Notes on a 72-residue minibinder against a DUF5018 domain-containing protein

The surface of the target that the binder covers is mixed: strands showing aromatic and charged side chains, bordered by loops that offer a methionine, polar side chains and exposed backbone. The target is a DUF5018 domain-containing protein from Sphingobacteriaceae, and the chain shown may be one domain of it. Every structure and every outcome in these notes comes from a model; nothing here is a laboratory measurement.

Target sequence: MSSCLKKSLPEYPSFNENEISLVNAEYRFDGGQTMNGQPVVAYQKLNVTQTVDESNSTINIIISVPAANDQFTAEEKAKVVQTNLWFYMNISTAATIKPVTGTPALGDPTDATKPLKYEVTAANGNKRVWTINVTSFTNN
Starting binder sequence: MRKILLIGLKQDENGDYVVRFQLDTPDPAFARAIQAAADDRGASLEQEYSDRIFRVESEDLATISAFLAAIQ

Predicted complex (target, then binder):
């Protein structure tokens, strides 16, 4: 139902489903767990605050590493550096996302000191290249 | 033939077991088979923002184990 009939239909601006609504970052490490005899990689979600520059298709983010805990130990926290992070994104369920050449795929180790570029394709086929910049990284 | 990386085994606030996993490469046909395997076992499956990262949930850890065995 993509018709812009003026009755009970959704607002058309939300139709352009090639946005990144949330940038997620995590650190992955060997936590020592196994399941079905296979290693389970541990992860720790990082704190991300984002500012969207819509007109330039750019998202600027601030990343901070949270406090250590029983699984994400102080030893592992000390290893977290901006050159070795993992990303995943919230996008529209009807959209798809892929890396632009030169940016690692989502779920691969990523050097976030460089601009990250992803192409989001809306359900209607419209493509938009987003640039993600990490403007601040802190690990206290 | 398929390499699957397991990412985290946790319990959520409701006590459900949650495992994330990741394929080497996006595979839409396999993603449909993964969904079918979860449905067959009564596990909840979500796809996390690409065709290669998934999240499976169940109250029963044995269900998660059987599901993961079935897709490998």
């Amino acid at each position: 139902m993509s018709s812009c009939l003026k009755k009970s239909l959704p607002e058309y601006p939300s139709f352009n489903e090639n946005e990144i609504s949330l940038v997620n970052a995590e650190y992955r490490f060997d936590g020592g767990q196994t399941m079905n005899g296979q290693p389970v990689v541990a992860y720790q979600k990082l704190n991300v605050t984002q500012t969207v520059d819509e007109s330039n298709s750019t998202i600027n983010i601030i990343i901070s590493v949270p406090a250590a805990n029983d699984q994400f130990t102080a030893e592992e926290k000390a290893k977290v550096v901006q050159t070795n992070l993992w990303f995943y994104m919230n996008i529209s369920t009807a959209a798809t996302i892929k890396p632009v050449t030169g940016t690692p795929a989502l779920g691969d180790p990523t050097d976030a000191t460089k601009p990250l570029k992803y192409e989001v394709t809306a359900a209607n086929g419209n493509k938009r290249v987003w640039t993600i910049n990490v403007t601040s990284f802190t690990n206290n | 033939m398929r390499k699957i990386l397991l990412i985290g085994l946790k319990q959520d606030e409701n006590g459900d077991y949650v495992v994330r996993f990741q394929l080497d490469t996006p595979d839409p046909a396999f993603a449909r088979a993964i969904q079918a395997a979860a449905d067959d076992r009564g596990a909840s499956l979500e796809q996390e923002y690409s065709d290669r990262i998934f999240r499976v949930e169940s109250e029963d850890l044995a269900t998660i184990s059987a599901f993961l065995a079935a897709i490998q």

In the starting model, strand 1 of the binder runs beside the target strand that holds Val41. Binder Leu6 and Gly8 hydrogen-bond to Val41, backbone to backbone; Leu5 rests on Val41, Leu6 on target Gln38 and Val40, and Ile7 on target Arg28 and Tyr43. On strand 3, binder Arg20 forms a salt bridge with target Glu26 and lies against Tyr43, though close to the like-charged Arg28, while Gln22 hydrogen-bonds to Arg28 and to the backbone of Gly107. On strand 5, binder Arg52 pairs with target Asp108 and hydrogen-bonds to the backbone of Leu106. Helix 2 sets Leu61, Ile64 and Leu68 against target Met35, and Ser65 beside Asn36. Each variant is built on the parent, the best design so far, and its mutations are kept only if it becomes the new parent.

The first variant carries Glu48Leu and Ser50Gln, both near strand 4. Applied to this binder, the pair is predicted to be beneficial for binding the target. Neither original residue holds a steady target contact. Leu48 now lies on target Tyr88, and Gln50 covers Thr96 and hydrogen-bonds to the backbone of Ile97. Between them, binder Tyr49 shifts from Met89 toward Ile97 and Leu106. A likely reason is that a greasy side chain suits the aromatic Tyr88 better than a charged one. Leu48 and Gln50 are carried forward in the new parent.

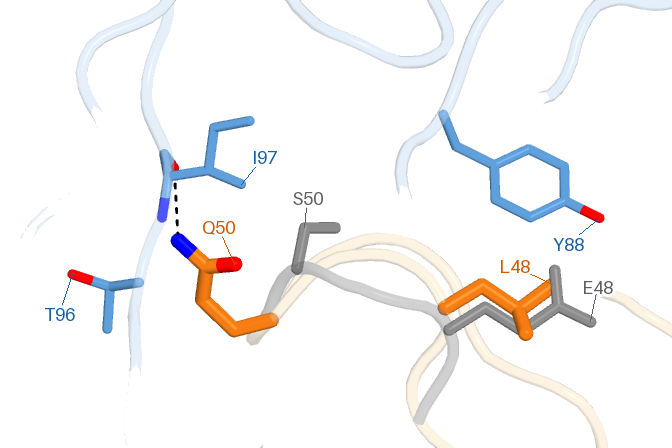
Close-up of Ser50Gln and Glu48Leu, with the old side chains gray, the new ones orange, and target residues Tyr88, Thr96 and Ile97 blue. Here and below, any dashes link polar atoms that lie close in one sampled model; the text counts only contacts that most of the models share.

Next come Leu6Ile on strand 1, Gln22Glu on strand 3 and Gln50Arg. Under this trio, the predicted affinity moves sharply downward, and the parent stays. Ile6 keeps Leu6's contacts with target Gln38, Val40 and Val41. Glu22 gains a salt bridge with target Arg28 but gives up Gly107, and Arg50 swaps the backbone of Ile97 for that of Thr93. The lost hold on Gly107 may cost more than the new charge pair returns, though three mutations share the result.

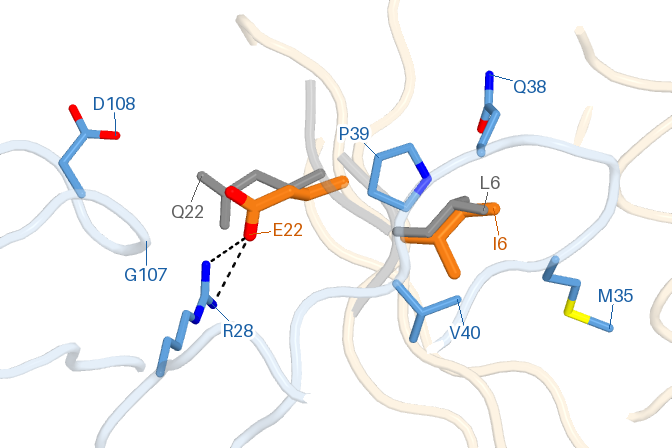
Close-up of Leu6Ile and Gln22Glu, with target residues Arg28, Met35, Gln38, Pro39, Val40, Gly107 and Asp108.

Leu6Ala and Gln22Phe are tried together. With both in place, the binder is predicted to underperform the parent by a wide margin, so neither is kept. In the parent, Leu6 covers target Gln38 and Val40, and Gln22 hydrogen-bonds to Arg28 and the backbone of Gly107. The model gives no trustworthy placement for the variant, so its new contacts cannot be read. Plausibly, alanine is too small to cover what leucine covers, and phenylalanine's side chain cannot hydrogen-bond as glutamine's does.

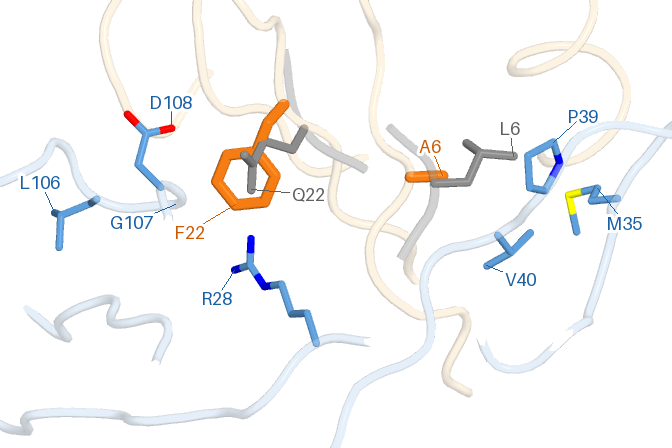
Close-up of Leu6Ala and Gln22Phe, with target residues Arg28, Met35, Pro39, Val40, Leu106, Gly107 and Asp108.

Consider Leu5Gln with Gln22His. Relative to the parent, the predicted affinity for the target is strongly lowered, and the parent stands. Gln5 still lies on target Val41, as Leu5 does, but puts a polar side chain against a greasy one. His22 keeps its place over Gly107 yet loses the hydrogen bonds to Arg28 and to the Gly107 backbone. Those lost bonds are the plainest candidate cause, although the two mutations are not separated.

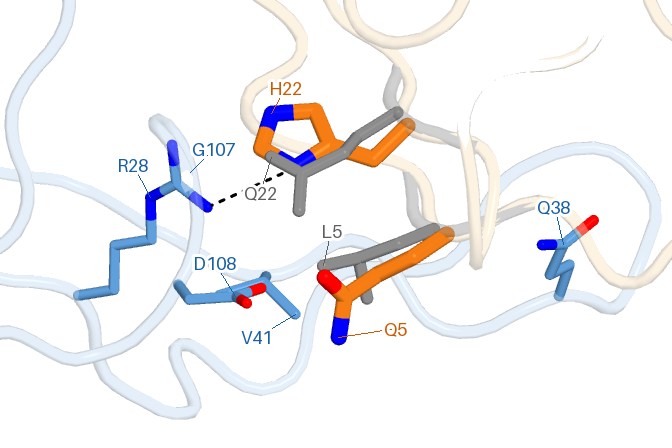
Close-up of Gln22His and Leu5Gln, with target residues Arg28, Gln38, Val41, Gly107 and Asp108.

Leu5Ala, Arg20Tyr and Ala69Ser are scored as one variant; the predicted verdict is heavily detrimental, and nothing carries forward. Ala5 leaves Val41 and only grazes target Gln38. Tyr20 loses the salt bridge with Glu26 and keeps just a faint touch on Tyr43. On helix 2, Ser69 gains a hydrogen bond to target Asn36, where Ala69 has only slight contact. Gln50 also lets go of Thr96 and Ile97. An uncharged tyrosine cannot replace arginine's pairing with Glu26, which probably contributes.

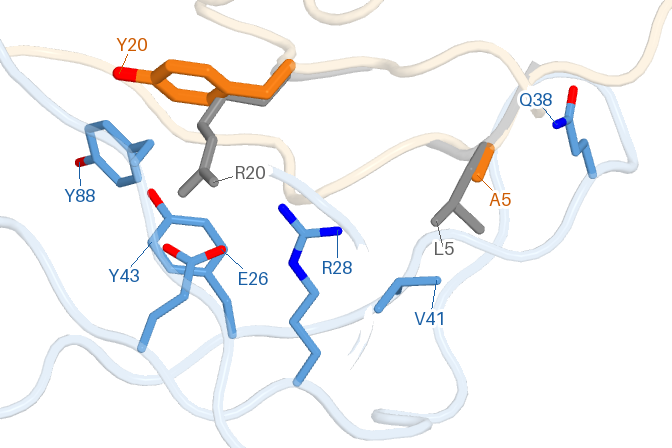
Close-up of Arg20Tyr and Leu5Ala, with target residues Glu26, Arg28, Gln38, Val41, Tyr43 and Tyr88.

Another trio joins Leu6Ile, Arg20Ile and, on helix 2, Ser65Ala. The binder bearing it is predicted to underperform the parent by a large margin, and the parent is unchanged. Ile6 holds Val40 and Val41 but not Gln38. Ile20 still lies on target Tyr43 but has no charge to offer Glu26. Ala65 retains the backbone hydrogen bond to Asn36 and loses the one from the serine side chain. The missing charge pair and hydrogen bond both fit a weaker interface; their shares are unknown.

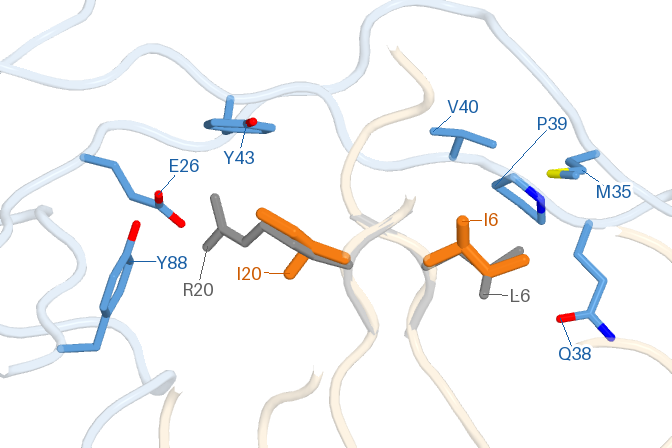
Close-up of Leu6Ile and Arg20Ile, with target residues Glu26, Met35, Gln38, Pro39, Val40, Tyr43 and Tyr88.

Arg20Met, Gln22Phe and Ile53Leu change two positions on strand 3 and one on strand 5. Applied to this binder, they are predicted to be severely detrimental to binding the target, and the parent remains. Arg20 and Gln22 supply the salt bridge to Glu26 and the hydrogen bonds to Arg28 and Gly107; Ile53 has only light contact with Leu106 and Gly107. No reliable pose emerges for the replacements. Putting two nonpolar side chains where the target offers charge and exposed backbone is a reasonable suspect.

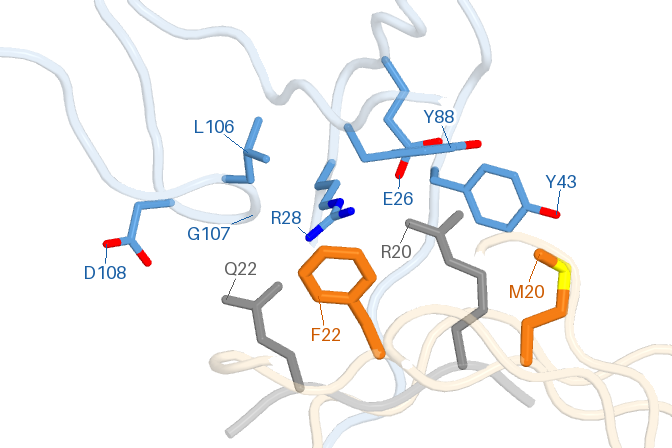
Close-up of Gln22Phe and Arg20Met, with target residues Glu26, Arg28, Tyr43, Tyr88, Leu106, Gly107 and Asp108.

Tyr49Ile and Gln50Val sit near the Tyr88 side of the interface, and Phe54Glu lies on strand 5. Under these mutations, the predicted affinity moves far downward, leaving the parent in place. Ile49 keeps target Leu106 and exchanges Ile97 for Tyr88. Val50 loses the hydrogen bond to the Ile97 backbone and only skims Ile91, Ala95 and Thr96. Position 54 has no steady target contact before or after. Valine's side chain cannot hydrogen-bond, which may matter here, but the three effects are not isolated.

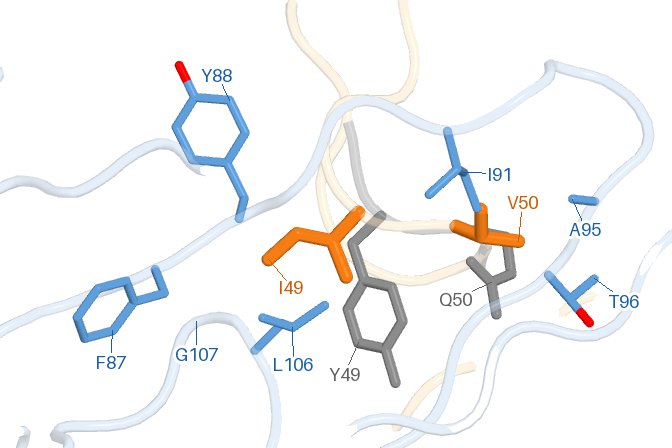
Close-up of Tyr49Ile and Gln50Val, with target residues Phe87, Tyr88, Ile91, Ala95, Thr96, Leu106 and Gly107.

The following variant has Leu6Arg, Leu9Arg and Arg20Leu. With them in place, the binder is predicted to fall far short of the parent, and none is retained. Arg6 keeps the contacts of Leu6 and adds a hydrogen bond to the backbone of target Met35; Arg9 stays against Met35, as Leu9 does. Leu20, however, only brushes Tyr43 and Tyr88, and the Glu26 salt bridge is gone. Ile4 also loses its backbone hydrogen bond to Gln38. Removing the charge that answers Glu26 is a likely part of the loss.

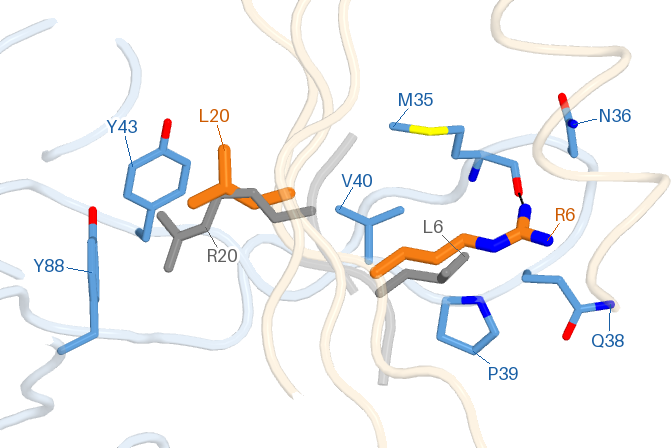
Close-up of Leu6Arg and Arg20Leu, with target residues Met35, Asn36, Gln38, Pro39, Val40, Tyr43 and Tyr88.

Consider Ile4Val, in the loop before strand 1, with Lys10Ala on strand 2. Relative to the parent, the predicted affinity is neither raised nor lowered to any notable degree, and the parent is retained. Val4 makes the same backbone hydrogen bond to target Gln38 as Ile4. Ala10 gives up Lys10's contact with Tyr43 and finds no steady replacement. That contact therefore seems to add little, unless one mutation hides the effect of the other.

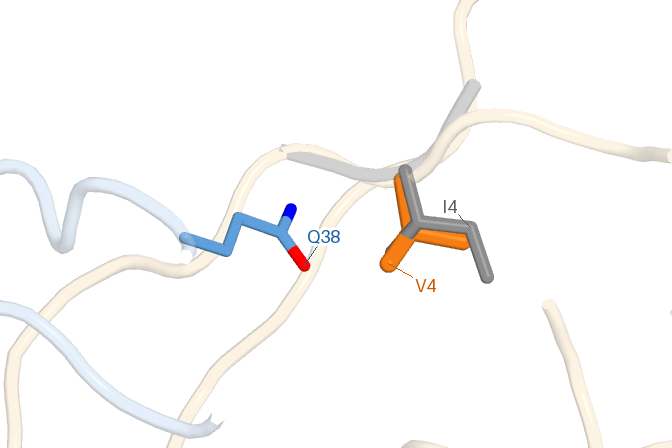
Close-up of Ile4Val, with target residue Gln38.

Leu9Met and Leu48Tyr are scored together; the predicted verdict is strongly detrimental, and the parent holds. Met9 still lies against target Met35. Tyr48 loses the contact that Leu48 makes with Tyr88 and has only a weak one with Met89. The larger, partly polar tyrosine may fit poorly at position 48, though this pairing cannot prove it.

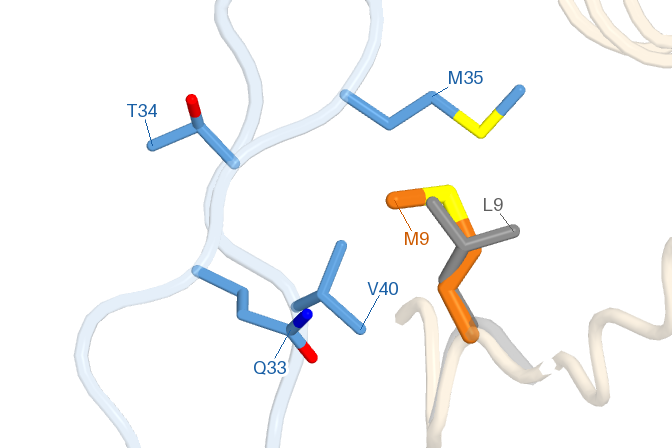
Close-up of Leu9Met, with target residues Gln33, Thr34, Met35 and Val40.

Gly8Asn, in the loop after strand 1, is paired with Ala69Leu on helix 2. The binder bearing both is predicted to underperform the parent, which is kept. Asn8 preserves the backbone pairing with Val41 and adds contact with target Tyr43, while Lys10 leaves Tyr43. Leu69 presses on Asn36, and Gln50 loses its bond to the Ile97 backbone. A greasy leucine against a polar asparagine is a poor match, but the contacts do not settle the cause.

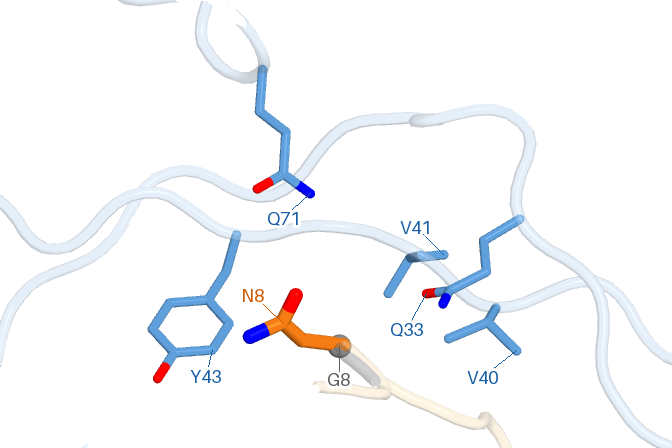
Close-up of Gly8Asn, with target residues Gln33, Val40, Val41, Tyr43 and Gln71.

Leu6Asp on strand 1 and Arg52Ala on strand 5 form the next variant. Applied to this binder, they are predicted to be very detrimental to binding the target, and the parent stays. Leu6 normally covers Gln38 and Val40; Arg52 pairs with Asp108 and reaches the Leu106 backbone. The model settles on no dependable arrangement for the variant. A charged aspartate suits nonpolar Val40 badly, and alanine cannot form arginine's salt bridge, so either could be responsible.

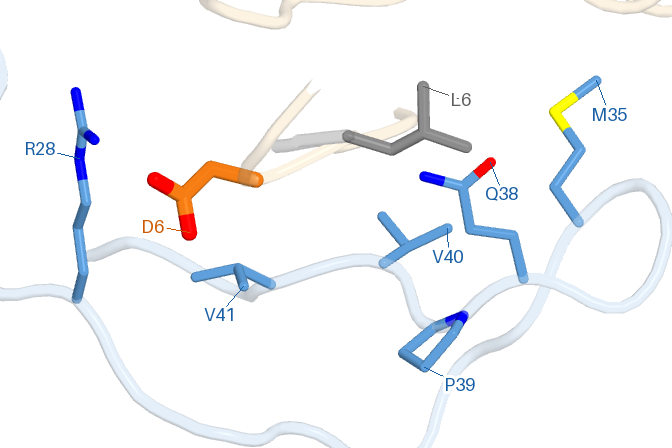
Leu6Asp laid onto the earlier design's pose, with target residues Arg28, Met35, Gln38, Pro39, Val40 and Val41.

Arg20Met returns, now with Tyr49Phe and Leu68Met. Under this combination, the predicted affinity moves steeply downward, and the parent is not replaced. Phe49 still covers target Ile97 and Leu106, and Met68 still covers Met35. Met20 remains on Tyr43 but loses the salt bridge with Glu26. Since the other two positions keep their listed contacts, the lost charge pair is the clearest visible change, though not an isolated cause.

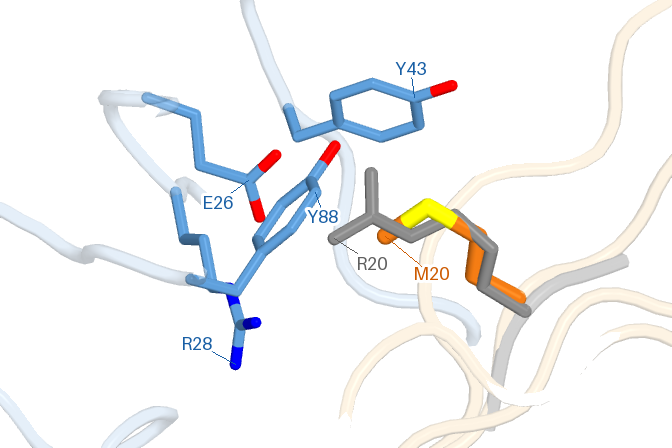
Close-up of Arg20Met, with target residues Glu26, Arg28, Tyr43 and Tyr88.

Tyr49Ile is tried again, this time beside Ile53Leu and Val56Ile on strand 5. With these in place, the binder is predicted to outperform the parent. Ile49 again keeps Leu106 and exchanges Ile97 for Tyr88. Leu53 has slight contact with Arg28 instead of Leu106 and Gly107, and position 56 touches nothing steadily either way. Arg20 gains a hydrogen bond to target Tyr43, while Gln50 loses the one to Ile97. Isoleucine may suit this greasy patch, but its earlier appearance came with a large loss, so its companions matter. Ile49, Leu53 and Ile56 join Leu48 and Gln50 in the new parent.

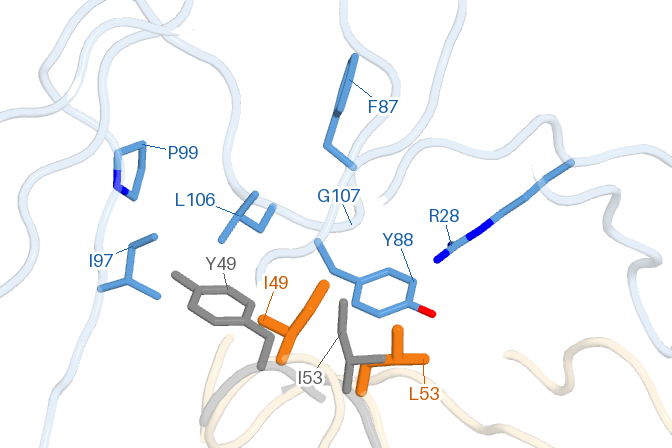
Close-up of Tyr49Ile and Ile53Leu, with target residues Arg28, Phe87, Tyr88, Ile97, Pro99, Leu106 and Gly107.

Consider Leu6Tyr, Arg52Ile and Leu53Val on this parent. Relative to it, the predicted affinity is greatly lowered, and all three are dropped. Tyr6 keeps the contacts of Leu6 and adds target Met35. Ile52 has no steady contact, so the salt bridge with Asp108 and the bond to the Leu106 backbone vanish. Val53 loses a faint touch on Arg28. An uncharged isoleucine cannot answer Asp108, the likeliest visible weakness.

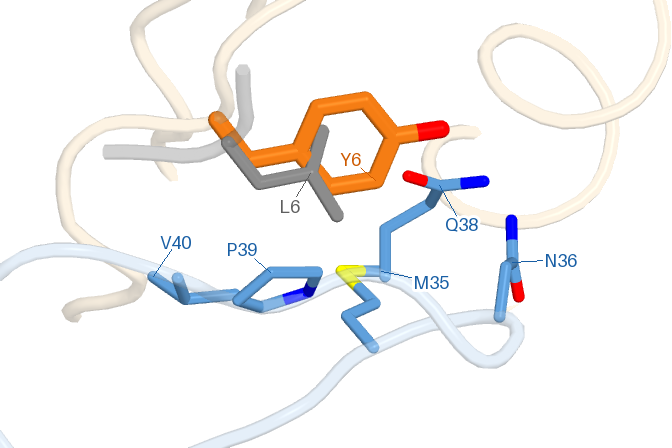
Close-up of Leu6Tyr, with target residues Met35, Asn36, Gln38, Pro39 and Val40.

Gln22His and Gln72Phe, the latter in the loop at the end of the chain, are scored as a pair; the predicted verdict is detrimental, and the parent remains. His22 keeps its hydrogen bond to Arg28 and its contact with Gly107 but loses the bond to the Gly107 backbone. Phe72 covers target Gln38 where Gln72 hydrogen-bonds to it. Arg20 also loses its bond to Tyr43. Trading polar partners for aromatic bulk probably hurts here.

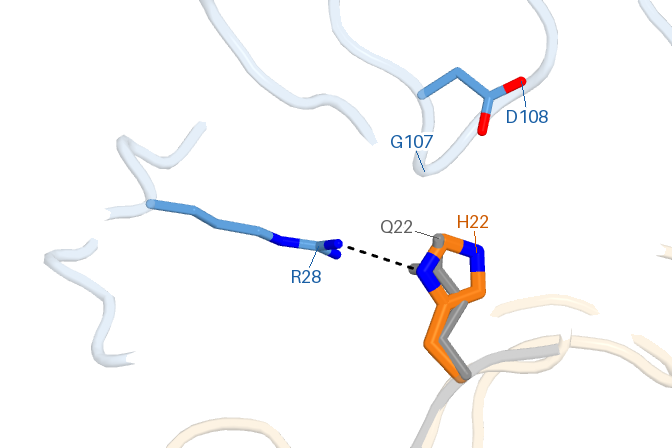
Close-up of Gln22His, with target residues Arg28, Gly107 and Asp108.

Leu48Ile, Leu53Thr and Leu68Ala come next. The binder bearing them is predicted to underperform the parent, and none carries forward. Ile48 still lies on target Tyr88. Thr53 loses its light contact with Arg28, and Ala68 has only marginal contact with Met35 and Asn36. The shorter alanine probably leaves Met35 less well covered than Leu68 does.

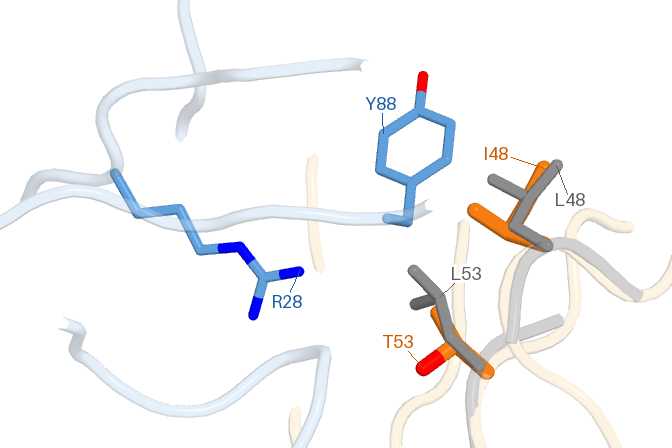
Close-up of Leu48Ile and Leu53Thr, with target residues Arg28 and Tyr88.

Ile4Lys and Ser65Pro make up the last variant. Applied to this binder, they are predicted to be highly detrimental to binding the target, and the parent stands. Ile4 makes a backbone hydrogen bond to Gln38, and Ser65 bonds to Asn36 through both backbone and side chain. The variant has no pose worth interpreting. Proline is generally disruptive within a helix and lacks serine's hydroxyl, a plausible source of trouble.

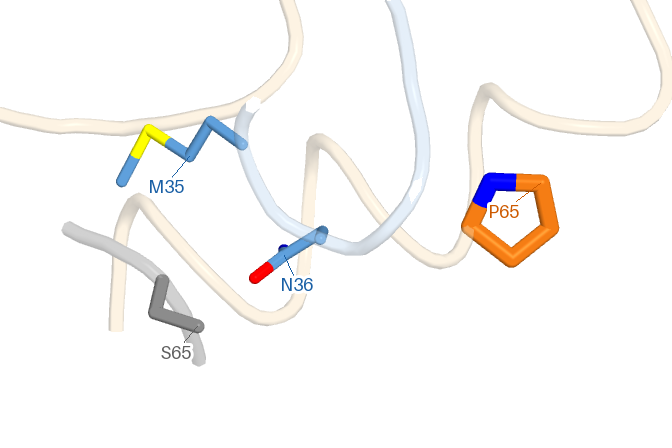
Ser65Pro laid onto the earlier design's pose, with target residues Met35 and Asn36.

The best design is thus the starting binder with Glu48Leu, Tyr49Ile, Ser50Gln, Ile53Leu and Val56Ile. It is predicted to bind far better than the start, through a confidently modelled interface.

Final binder sequence: MRKILLIGLKQDENGDYVVRFQLDTPDPAFARAIQAAADDRGASLEQLIQDRLFRIESEDLATISAFLAAIQ

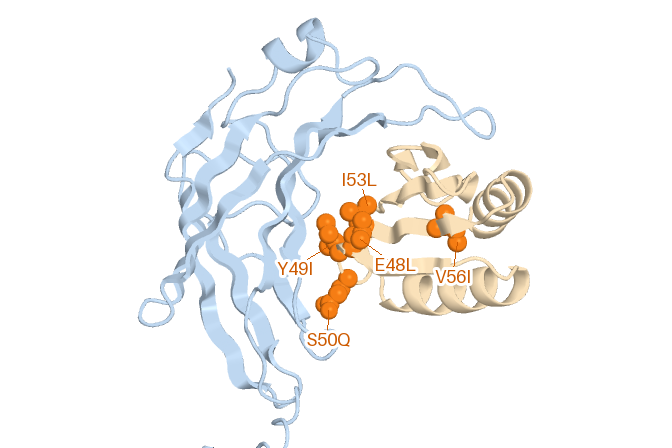
The whole final complex, target pale blue and binder pale orange, with the side chains that differ from the start as orange spheres.

What this target wants from a binder, as far as the predictions show, is a greasy strand edge flanked by well-placed polar groups. They favor leucine at binder positions 5 and 6, against target Val41 and Val40. Every replacement tried there sits in a losing variant, but always with other mutations, and some keep their contacts, so the case is suggestive. At position 20 they favor arginine, which answers Glu26; tyrosine, isoleucine, leucine and methionine all forfeit that charge pair. Gln22 bonds to both Arg28 and the Gly107 backbone, and glutamate, phenylalanine and histidine do not reproduce the set. Arg52, facing Asp108, also looks worth keeping.

Around Tyr88, the predictions favor nonpolar side chains at 48 and 49 and a hydrogen-bonding glutamine at 50, whose modelled partner in the final design is the backbone of Ala95. Isoleucine at 49 succeeds only in the right company. On helix 2, leucine at 68 covers Met35, and serine at 65 serves Asn36. Positions 4 and 10 appear more forgiving: valine and alanine there, together, change little. The things to avoid are uncharged replacements for the two arginines, loss of the bond to Gly107, and proline in the helix. These remain leanings, because nearly every mutation was judged in company.